# Mutational analysis of a minibinder against an Hpt domain-containing protein

The target was an Hpt (histidine phosphotransfer) domain-containing protein from Lewinellaceae. Its binding site was a largely helical surface, with a hydrophobic center bordered by polar and charged residues. All structures were models, and the binding effects estimated from them have not been tested experimentally.

Target sequence: MVTKNYQHINLTYLDLMTDGDPETRNTLLDLLVEELQTVPAQLREAFERSEWVAALGIAHKMKSSLAFVGNDELIRSNQALWQGLHEKRDPAGLAVHLDALERLSPLAEAELLKEKKSQ

Starting 67-residue minibinder: MMTEKEKREERMRKRNRVITVLAKQLPKAPKKLRKEMGANDEQIEWYVEPLVDFIDKLIKQDIRDAQ

This is the structural model for those sequences.
């Protein structure tokens, strides 16, 4: 068994859920790339505008997307952000999680793009 | 050679296929995760819980595009 040596993605869950349908797999990869390109900036903007309800909704919607991406640090950072917003913790203390999302999302995106091109 | 209408229809077709495949897998996901990933009960809940919301998000995008 040979698995690809990716540092920032793990597609095992995505492959289980797409059930051997290459068109679905490709479409899902496209959706994930788009989300990684756009969502961290949307979260940053919501933070800058103090729009906490919007930020909570954005983080909530990212849960399954990040599960498909399979990056543990992205998953944990998004979960910590979501939970802190849900519990109405001080936003200044949550910025570290948003920083991680912004730093890691381009790295995961790049590997998703590499996977798309290898098909 | 694709028009904007044809691009919109192709986007909806692709999204509908994803919705169909994921919805069929949703009830099977706990057993697949346990067997193929060695997932425990907590991990299974973590993977499956947000999948319903992901499918709902795609359906809402289809509704908006069908306007």
């Amino acid at each position: 068994m040979v698995t690809k040596n990716y540092q920032h993605i793990n597609l095992t869950y995505l492959d289980l859920m797409t059930d051997g349908d290459p068109e679905t797999r490709n479409t899902l990869l496209d959706l994930l790339v788009e989300e990684l390109q756009t969502v961290p900036a949307q979260l940053r903007e919501a933070f800058e505008r103090s729009e906490w309800v919007a930020a909570l909704g954005i983080a909530h919607k990212m849960k399954s997307s990040l599960a498909f991406v399979g990056n543990d640090e992205l998953i944990r950072s998004n979960q910590a952000l979501w939970q802190g917003l849900h519990e109405k913790r001080d936003p200044a203390g949550l910025a570290v999680h948003l920083d991680a999302l912004e730093r890691l999302s381009p790295l995961a995106e790049a590997e998703l793009l590499k996977e798309k091109k290898s098909q | 050679m694709m028009t904007e209408k044809e691009k919109r229809e192709e986007r909806m077709r692709k999204r509908n296929r994803v919705i169909t495949v994921l919805a069929k897998q949703l009830p099977k996901a706990p057993k697949k995760l346990r067997k193929e990933m060695g997932a425990n009960d907590e991990q299974i809940e973590w993977y499956v819980e947000p999948l319903v919301d992901f499918i709902d998000k795609l359906i809402k995008q289809d509704i908006r595009d069908a306007q």

Helix 1 of the binder ran from the target's acidic Asp19, Asp21 and Glu23 to its Tyr13, Leu16 and Met17. Helix 2 covered target Leu28, Ser64, Ala67 and Phe68. Each mutant was built from and compared with the reference, the best design so far, and was carried forward only if its predicted binding was stronger.

## 1. L58F

L58F weakened predicted binding. Like the leucine before it, the phenylalanine in helix 2 only grazed target Leu31. The added bulk therefore supplied little direct contact, and small shifts elsewhere did not clearly explain the decline.

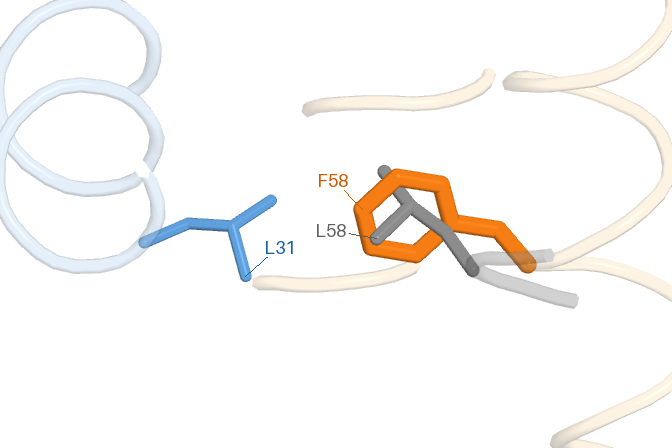
L58F beside target Leu31, with the old side chain gray, the new one orange and target residues blue. Throughout, dashed lines are the polar contacts of just the one model drawn; only those that persist from model to model count as bonds in the text.

## 2. L33M+E36D+L51P

Predicted binding was far weaker for L33M+E36D+L51P. In helix 1, Met33 loosened the contact with target Tyr13, and the shorter Asp36 no longer reached target Leu16. Binder position 51 exchanged target Phe68 for Tyr13 and Met17. Proline lacks a backbone amide hydrogen and may have strained helix 2, although its effect was not isolated.

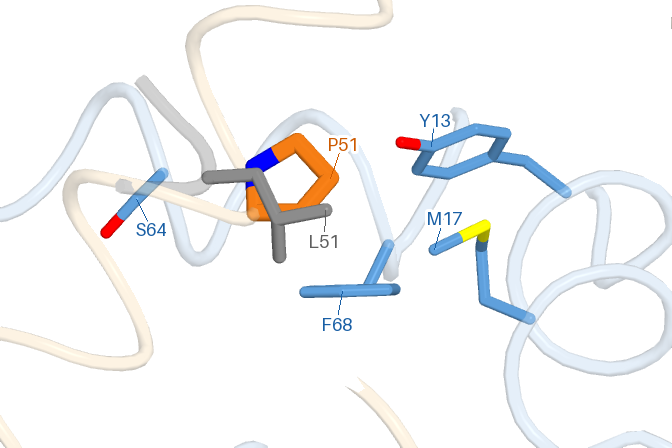
L51P with target Tyr13, Met17, Ser64 and Phe68.

## 3. Q25Y+L51V+K57R

Q25Y+L51V+K57R also gave much weaker predicted binding. Binder Tyr25 kept the hydrogen bond to target Asp19 but left Met17, while Val51 touched target Tyr13 as well as Phe68. Binder Arg57 retained the salt bridge to target Glu35 and added hydrogen bonds to Ser64 and Ser65. These additions evidently did not offset the costs, which may have included binder Lys32 losing its bond to the target's Leu16 backbone.

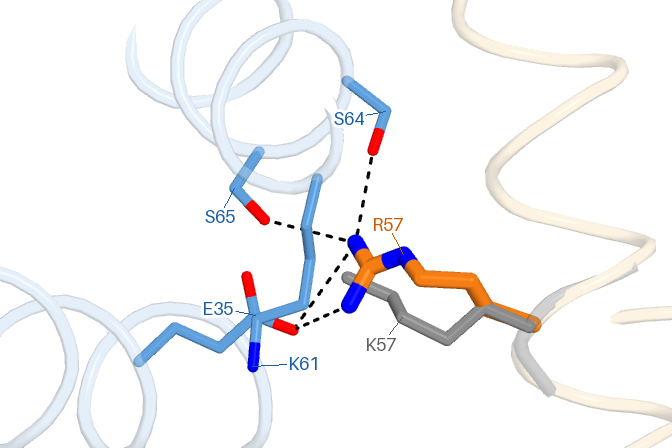
K57R with target Glu35, Lys61, Ser64 and Ser65.

## 4. V18H

With V18H, predicted binding fell. The valine in helix 1 had rested against target Thr24 and Thr27, and histidine formed hydrogen bonds to both. However, the salt bridge from binder Arg13 to target Glu23 and the bond from binder Asp53 to target His60 disappeared. A larger polar ring may have fitted this position less well than compact valine.

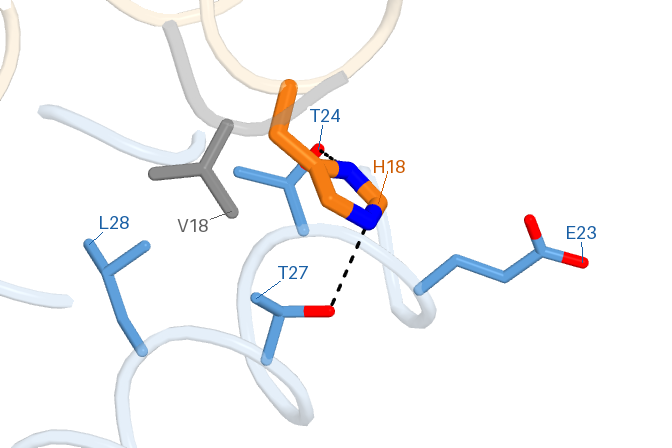
V18H with target Glu23, Thr24, Thr27 and Leu28.

## 5. R13L+V21I+E36R

R13L+V21I+E36R left predicted binding essentially unchanged. Binder Leu13 gave up the salt bridge to target Glu23, Ile21 preserved the contacts with target Thr18 and Thr24, and Arg36 still lay against target Leu16. The lost bridge thus appeared dispensable, unless the other mutations compensated for it.

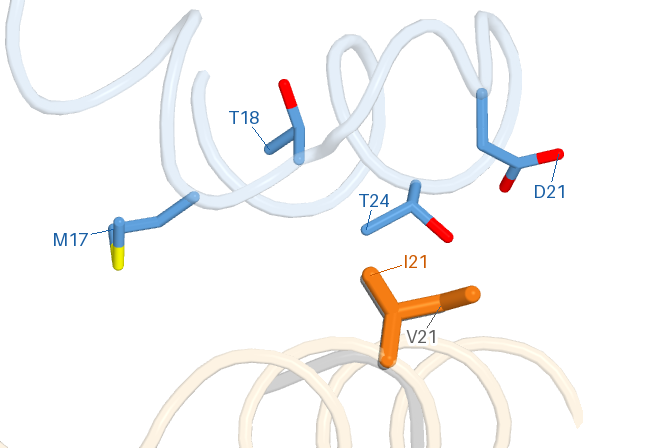
V21I with target Met17, Thr18, Asp21 and Thr24.

## 6. L33N

The L33N mutant had weaker predicted binding. Leucine had covered target Tyr13, whereas asparagine made no lasting contact, and nearby binder Met37 withdrew from target Thr12 and Tyr13. A short polar side chain probably could not sustain this hydrophobic cluster at the end of helix 1.

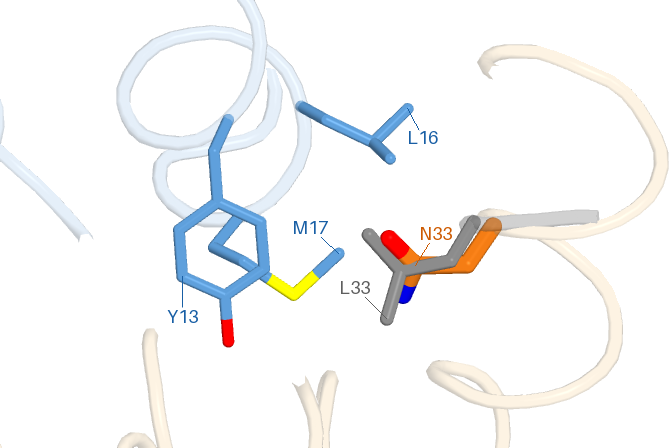
L33N with target Tyr13, Leu16 and Met17.

## 7. R17H

R17H made little difference to predicted binding. The binder's arginine had formed salt bridges with target Asp21 and Glu23. Histidine stayed against both and formed hydrogen bonds to target Asp21 and Thr24, suggesting that a polar partner could substitute for a full positive charge here.

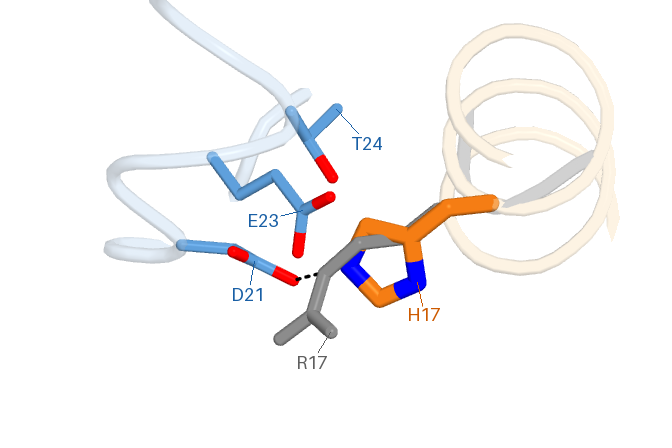
R17H with target Asp21, Glu23 and Thr24.

## 8. K31E

K31E strengthened predicted binding and became the reference. Neither residue at this helix 1 position made a persistent target contact. Elsewhere, binder Trp46 gained contact with target Lys63, binder Lys57 with target Ser65, and binder Leu58 with target Leu31. Reversing a charge in a lysine-rich stretch may have stabilized the binder, but the contacts did not establish a cause.

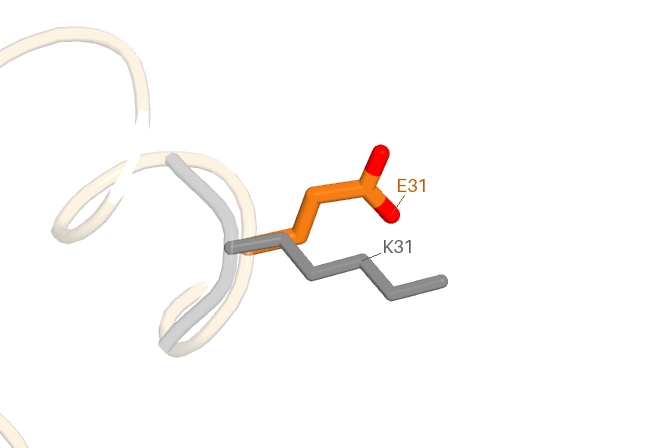
K31E, with no target residue close enough to be drawn.

## 9. L22V

Predicted binding dropped when L22V was added to the new reference. The leucine in helix 1 had spanned target Met17 and Phe68, but valine reached only Met17. The shorter side chain probably left the hydrophobic center underfilled.

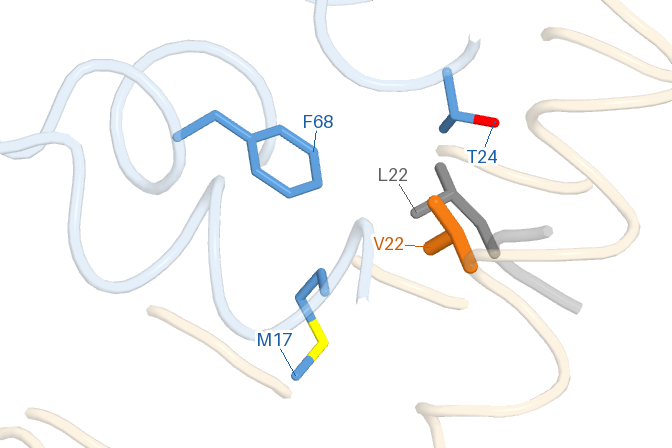
L22V with target Met17, Thr24 and Phe68.

## 10. Y47L

Y47L led to weaker predicted binding. Leucine in helix 2 kept both the side-chain contact and the main-chain hydrogen bond with target Tyr13, but lost target Ala67. In this background, the longer reach of the aromatic ring appeared useful.

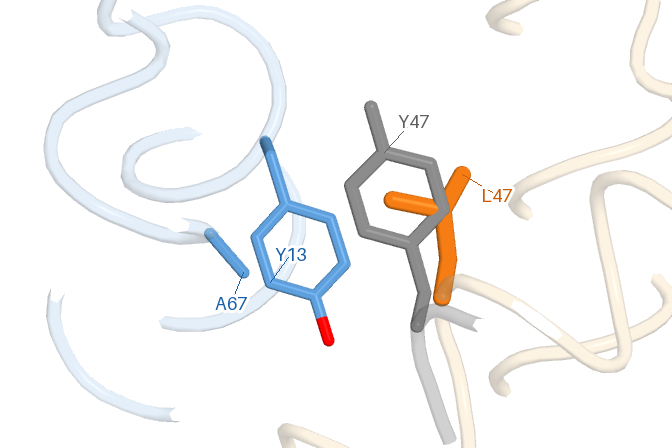
Y47L with target Tyr13 and Ala67.

## 11. V18A+V21L+M37S

For V18A+V21L+M37S, predicted binding was again weaker. Binder Ala18 lost target Thr27 and only brushed Thr24, while Leu21 shifted from target Thr24 toward Asp21. Binder Ser37 abandoned methionine's contacts with target Thr12, Tyr13 and Leu16. Reduced nonpolar coverage was a plausible cause, though no single mutation could be blamed.

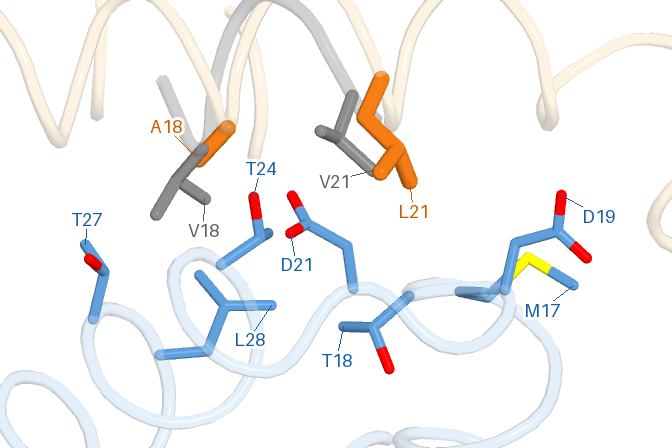
V21L and V18A with target Thr18, Asp21, Thr24, Thr27 and neighboring residues.

## 12. E36G+P50A+F54Y

E36G+P50A+F54Y produced stronger predicted binding and was adopted as the reference. Binder Gly36 retained little contact with target Leu16, and Ala50 kept target Ser64 but released Lys63, which formed a salt bridge with binder Glu49. Binder Tyr54 met the same target residues as phenylalanine: Leu28, Ser64, Ser65 and Phe68. Binder Leu51 moved from target Phe68 to Met17. Removing proline may have relaxed helix 2, but this mutant could not separate the contributions.

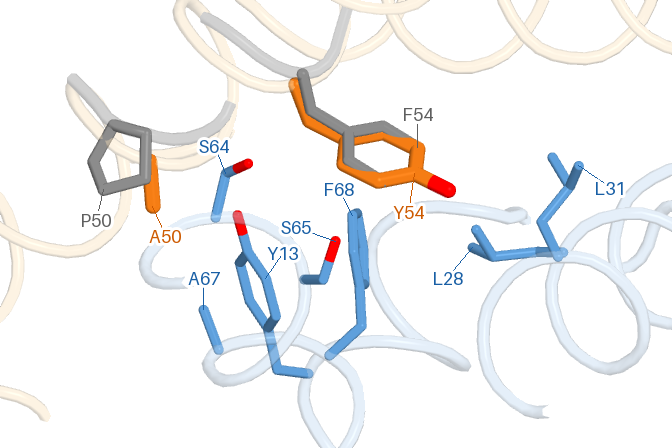
F54Y and P50A with target Leu28, Ser64, Ser65, Phe68 and neighboring residues.

## 13. Y47L+E49Q+Y54F

Predicted binding held steady with Y47L+E49Q+Y54F. Binder Leu47 again lost target Ala67, Gln49 gave up the salt bridge to target Lys63, and Phe54 preserved tyrosine's contacts. Since Y47L alone had been unfavorable in the previous reference, its cost seemed to depend on the surrounding sequence.

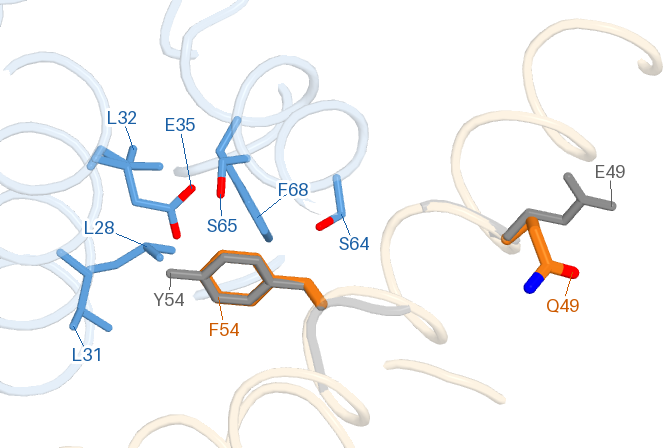
Y54F and E49Q with target Leu28, Ser64, Ser65, Phe68 and neighboring residues.

## 14. R17M+Y47M+Y54V

R17M+Y47M+Y54V sharply weakened predicted binding. Binder Met17 could not form salt bridges with target Asp21 and Glu23, Met47 lost target Ala67, and Val54 no longer reached target Leu28 or Ser65. Binder Leu22 also separated from target Phe68. Lost polar pairing and a poorly filled center may both have contributed.

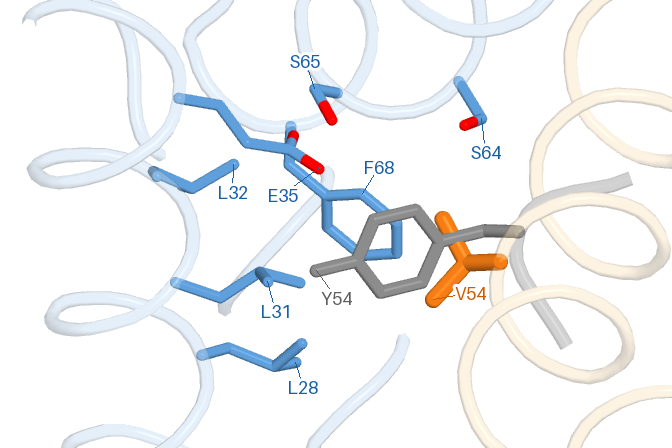
Y54V with target Leu28, Ser64, Ser65, Phe68 and neighboring residues.

## 15. A50P+Y54F+K57R

Weaker predicted binding followed A50P+Y54F+K57R. Binder Pro50 regained target Lys63, which lost its contacts with binder Trp46 and Glu49, while Phe54 lost target Ser65. Binder Arg57 kept the bridge to target Glu35 but exchanged hydrogen bonds to the Lys61 backbone and Ser65 for one to Ser64. Proline or arginine seemed the likelier liability, given that mutant 13 had tolerated phenylalanine.

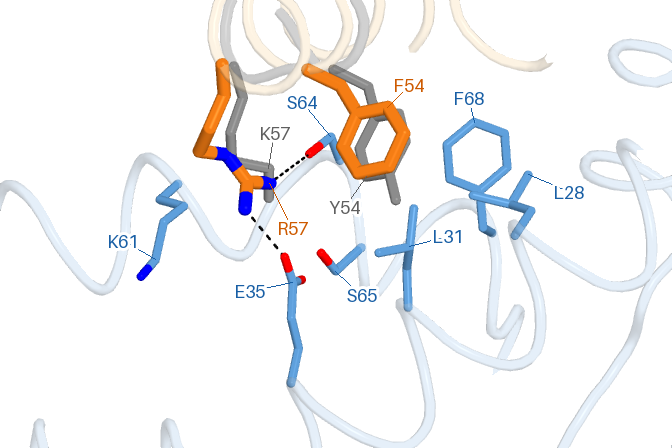
Y54F and K57R with target Leu28, Glu35, Lys61, Ser64, Ser65 and Phe68.

## 16. W46Y+L51I+Y54Q

W46Y+L51I+Y54Q had no appreciable effect on predicted binding. Binder Tyr46 kept target Ile75 but lost Lys63 and Ala67, while Ile51 lay against both target Tyr13 and Met17. Binder Gln54 still reached target Leu28 and Phe68 and formed a hydrogen bond to Ser64. In this combination, reach appeared to matter more than aromaticity at position 54.

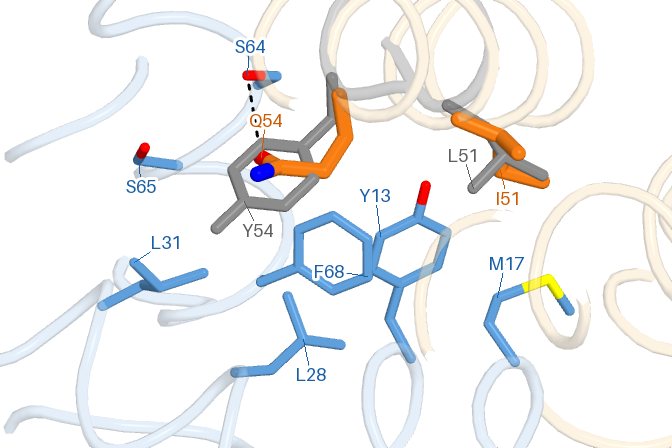
Y54Q and L51I with target Tyr13, Met17, Leu28, Ser64, Phe68 and neighboring residues.

## 17. L51F

Predicted binding was about the same with L51F. The ring kept target Met17 and reached Phe68, but this position lost its main-chain hydrogen bond to target Tyr13, and binder Leu22 lost Phe68. The extra bulk seemed merely to redistribute contacts.

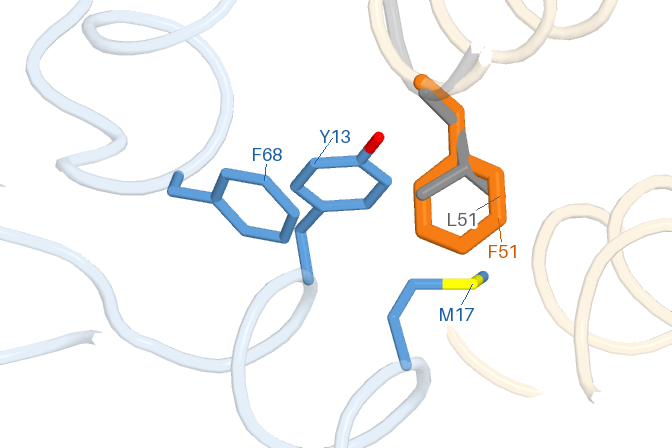
L51F with target Tyr13, Met17 and Phe68.

## 18. Y54F

Y54F alone was neutral for predicted binding. Phenylalanine retained the contacts with target Leu28, Ser64, Ser65 and Phe68. The hydroxyl therefore appeared unnecessary, and the gain in mutant 12 more likely came from E36G, P50A or both.

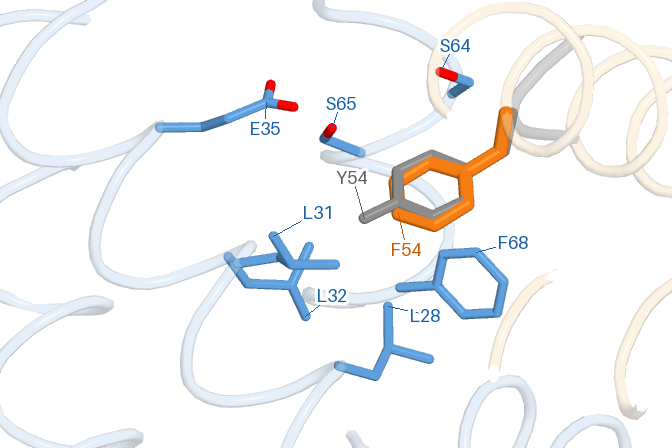
Y54F with target Leu28, Ser64, Ser65, Phe68 and neighboring residues.

## The best design and the target's preferences

The best design was mutant 12, which carried K31E+E36G+P50A+F54Y. Its interface was modeled with confidence, and its predicted binding was stronger than that of the starting design.

Final sequence: MMTEKEKREERMRKRNRVITVLAKQLPKAPEKLRKGMGANDEQIEWYVEALVDYIDKLIKQDIRDAQ

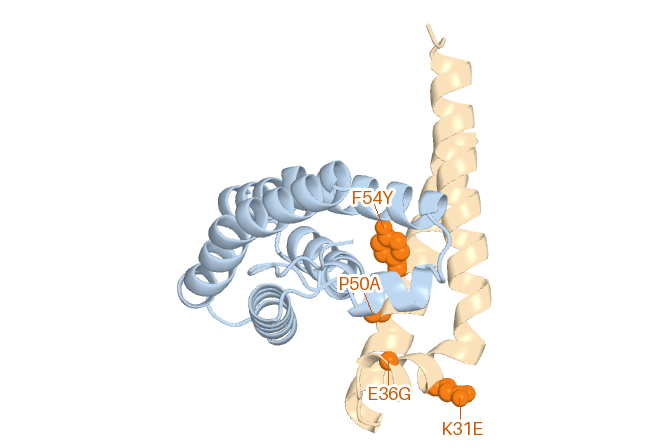
The final complex, with the target pale blue, the binder pale orange and side chains that differ from the start shown as orange spheres.

The predictions favored nonpolar coverage of the target's Tyr13, Met17, Leu28 and Phe68. On binder helix 1, this meant leucine at 22 and 33, with compact valine at 18 against target Thr24 and Thr27. Binder Met37 extended the coverage to target Leu16, although it was never varied alone. On helix 2, tyrosine was the safer choice at 47, position 51 accepted leucine, isoleucine or phenylalanine, and position 54 appeared to need enough length to reach target Leu28, as supplied by tyrosine, phenylalanine or, in one combination, glutamine.

Around this center, the models favored arginine or histidine at binder position 17, facing target Asp21 and Glu23, and glutamate at 31, away from the interface. Support for glutamine at 25 against target Asp19, lysine at 57 against target Glu35, glycine at 36 and alanine at 50 came only from combined mutations.

The predictions argued against shortening binder Leu22, making position 33 small and polar, or placing histidine at 18 or phenylalanine at 58. Less certainly, they disfavored proline within helix 2, valine at 54 and arginine at 57. Additional hydrogen bonds or bulk did not by themselves ensure stronger predicted binding.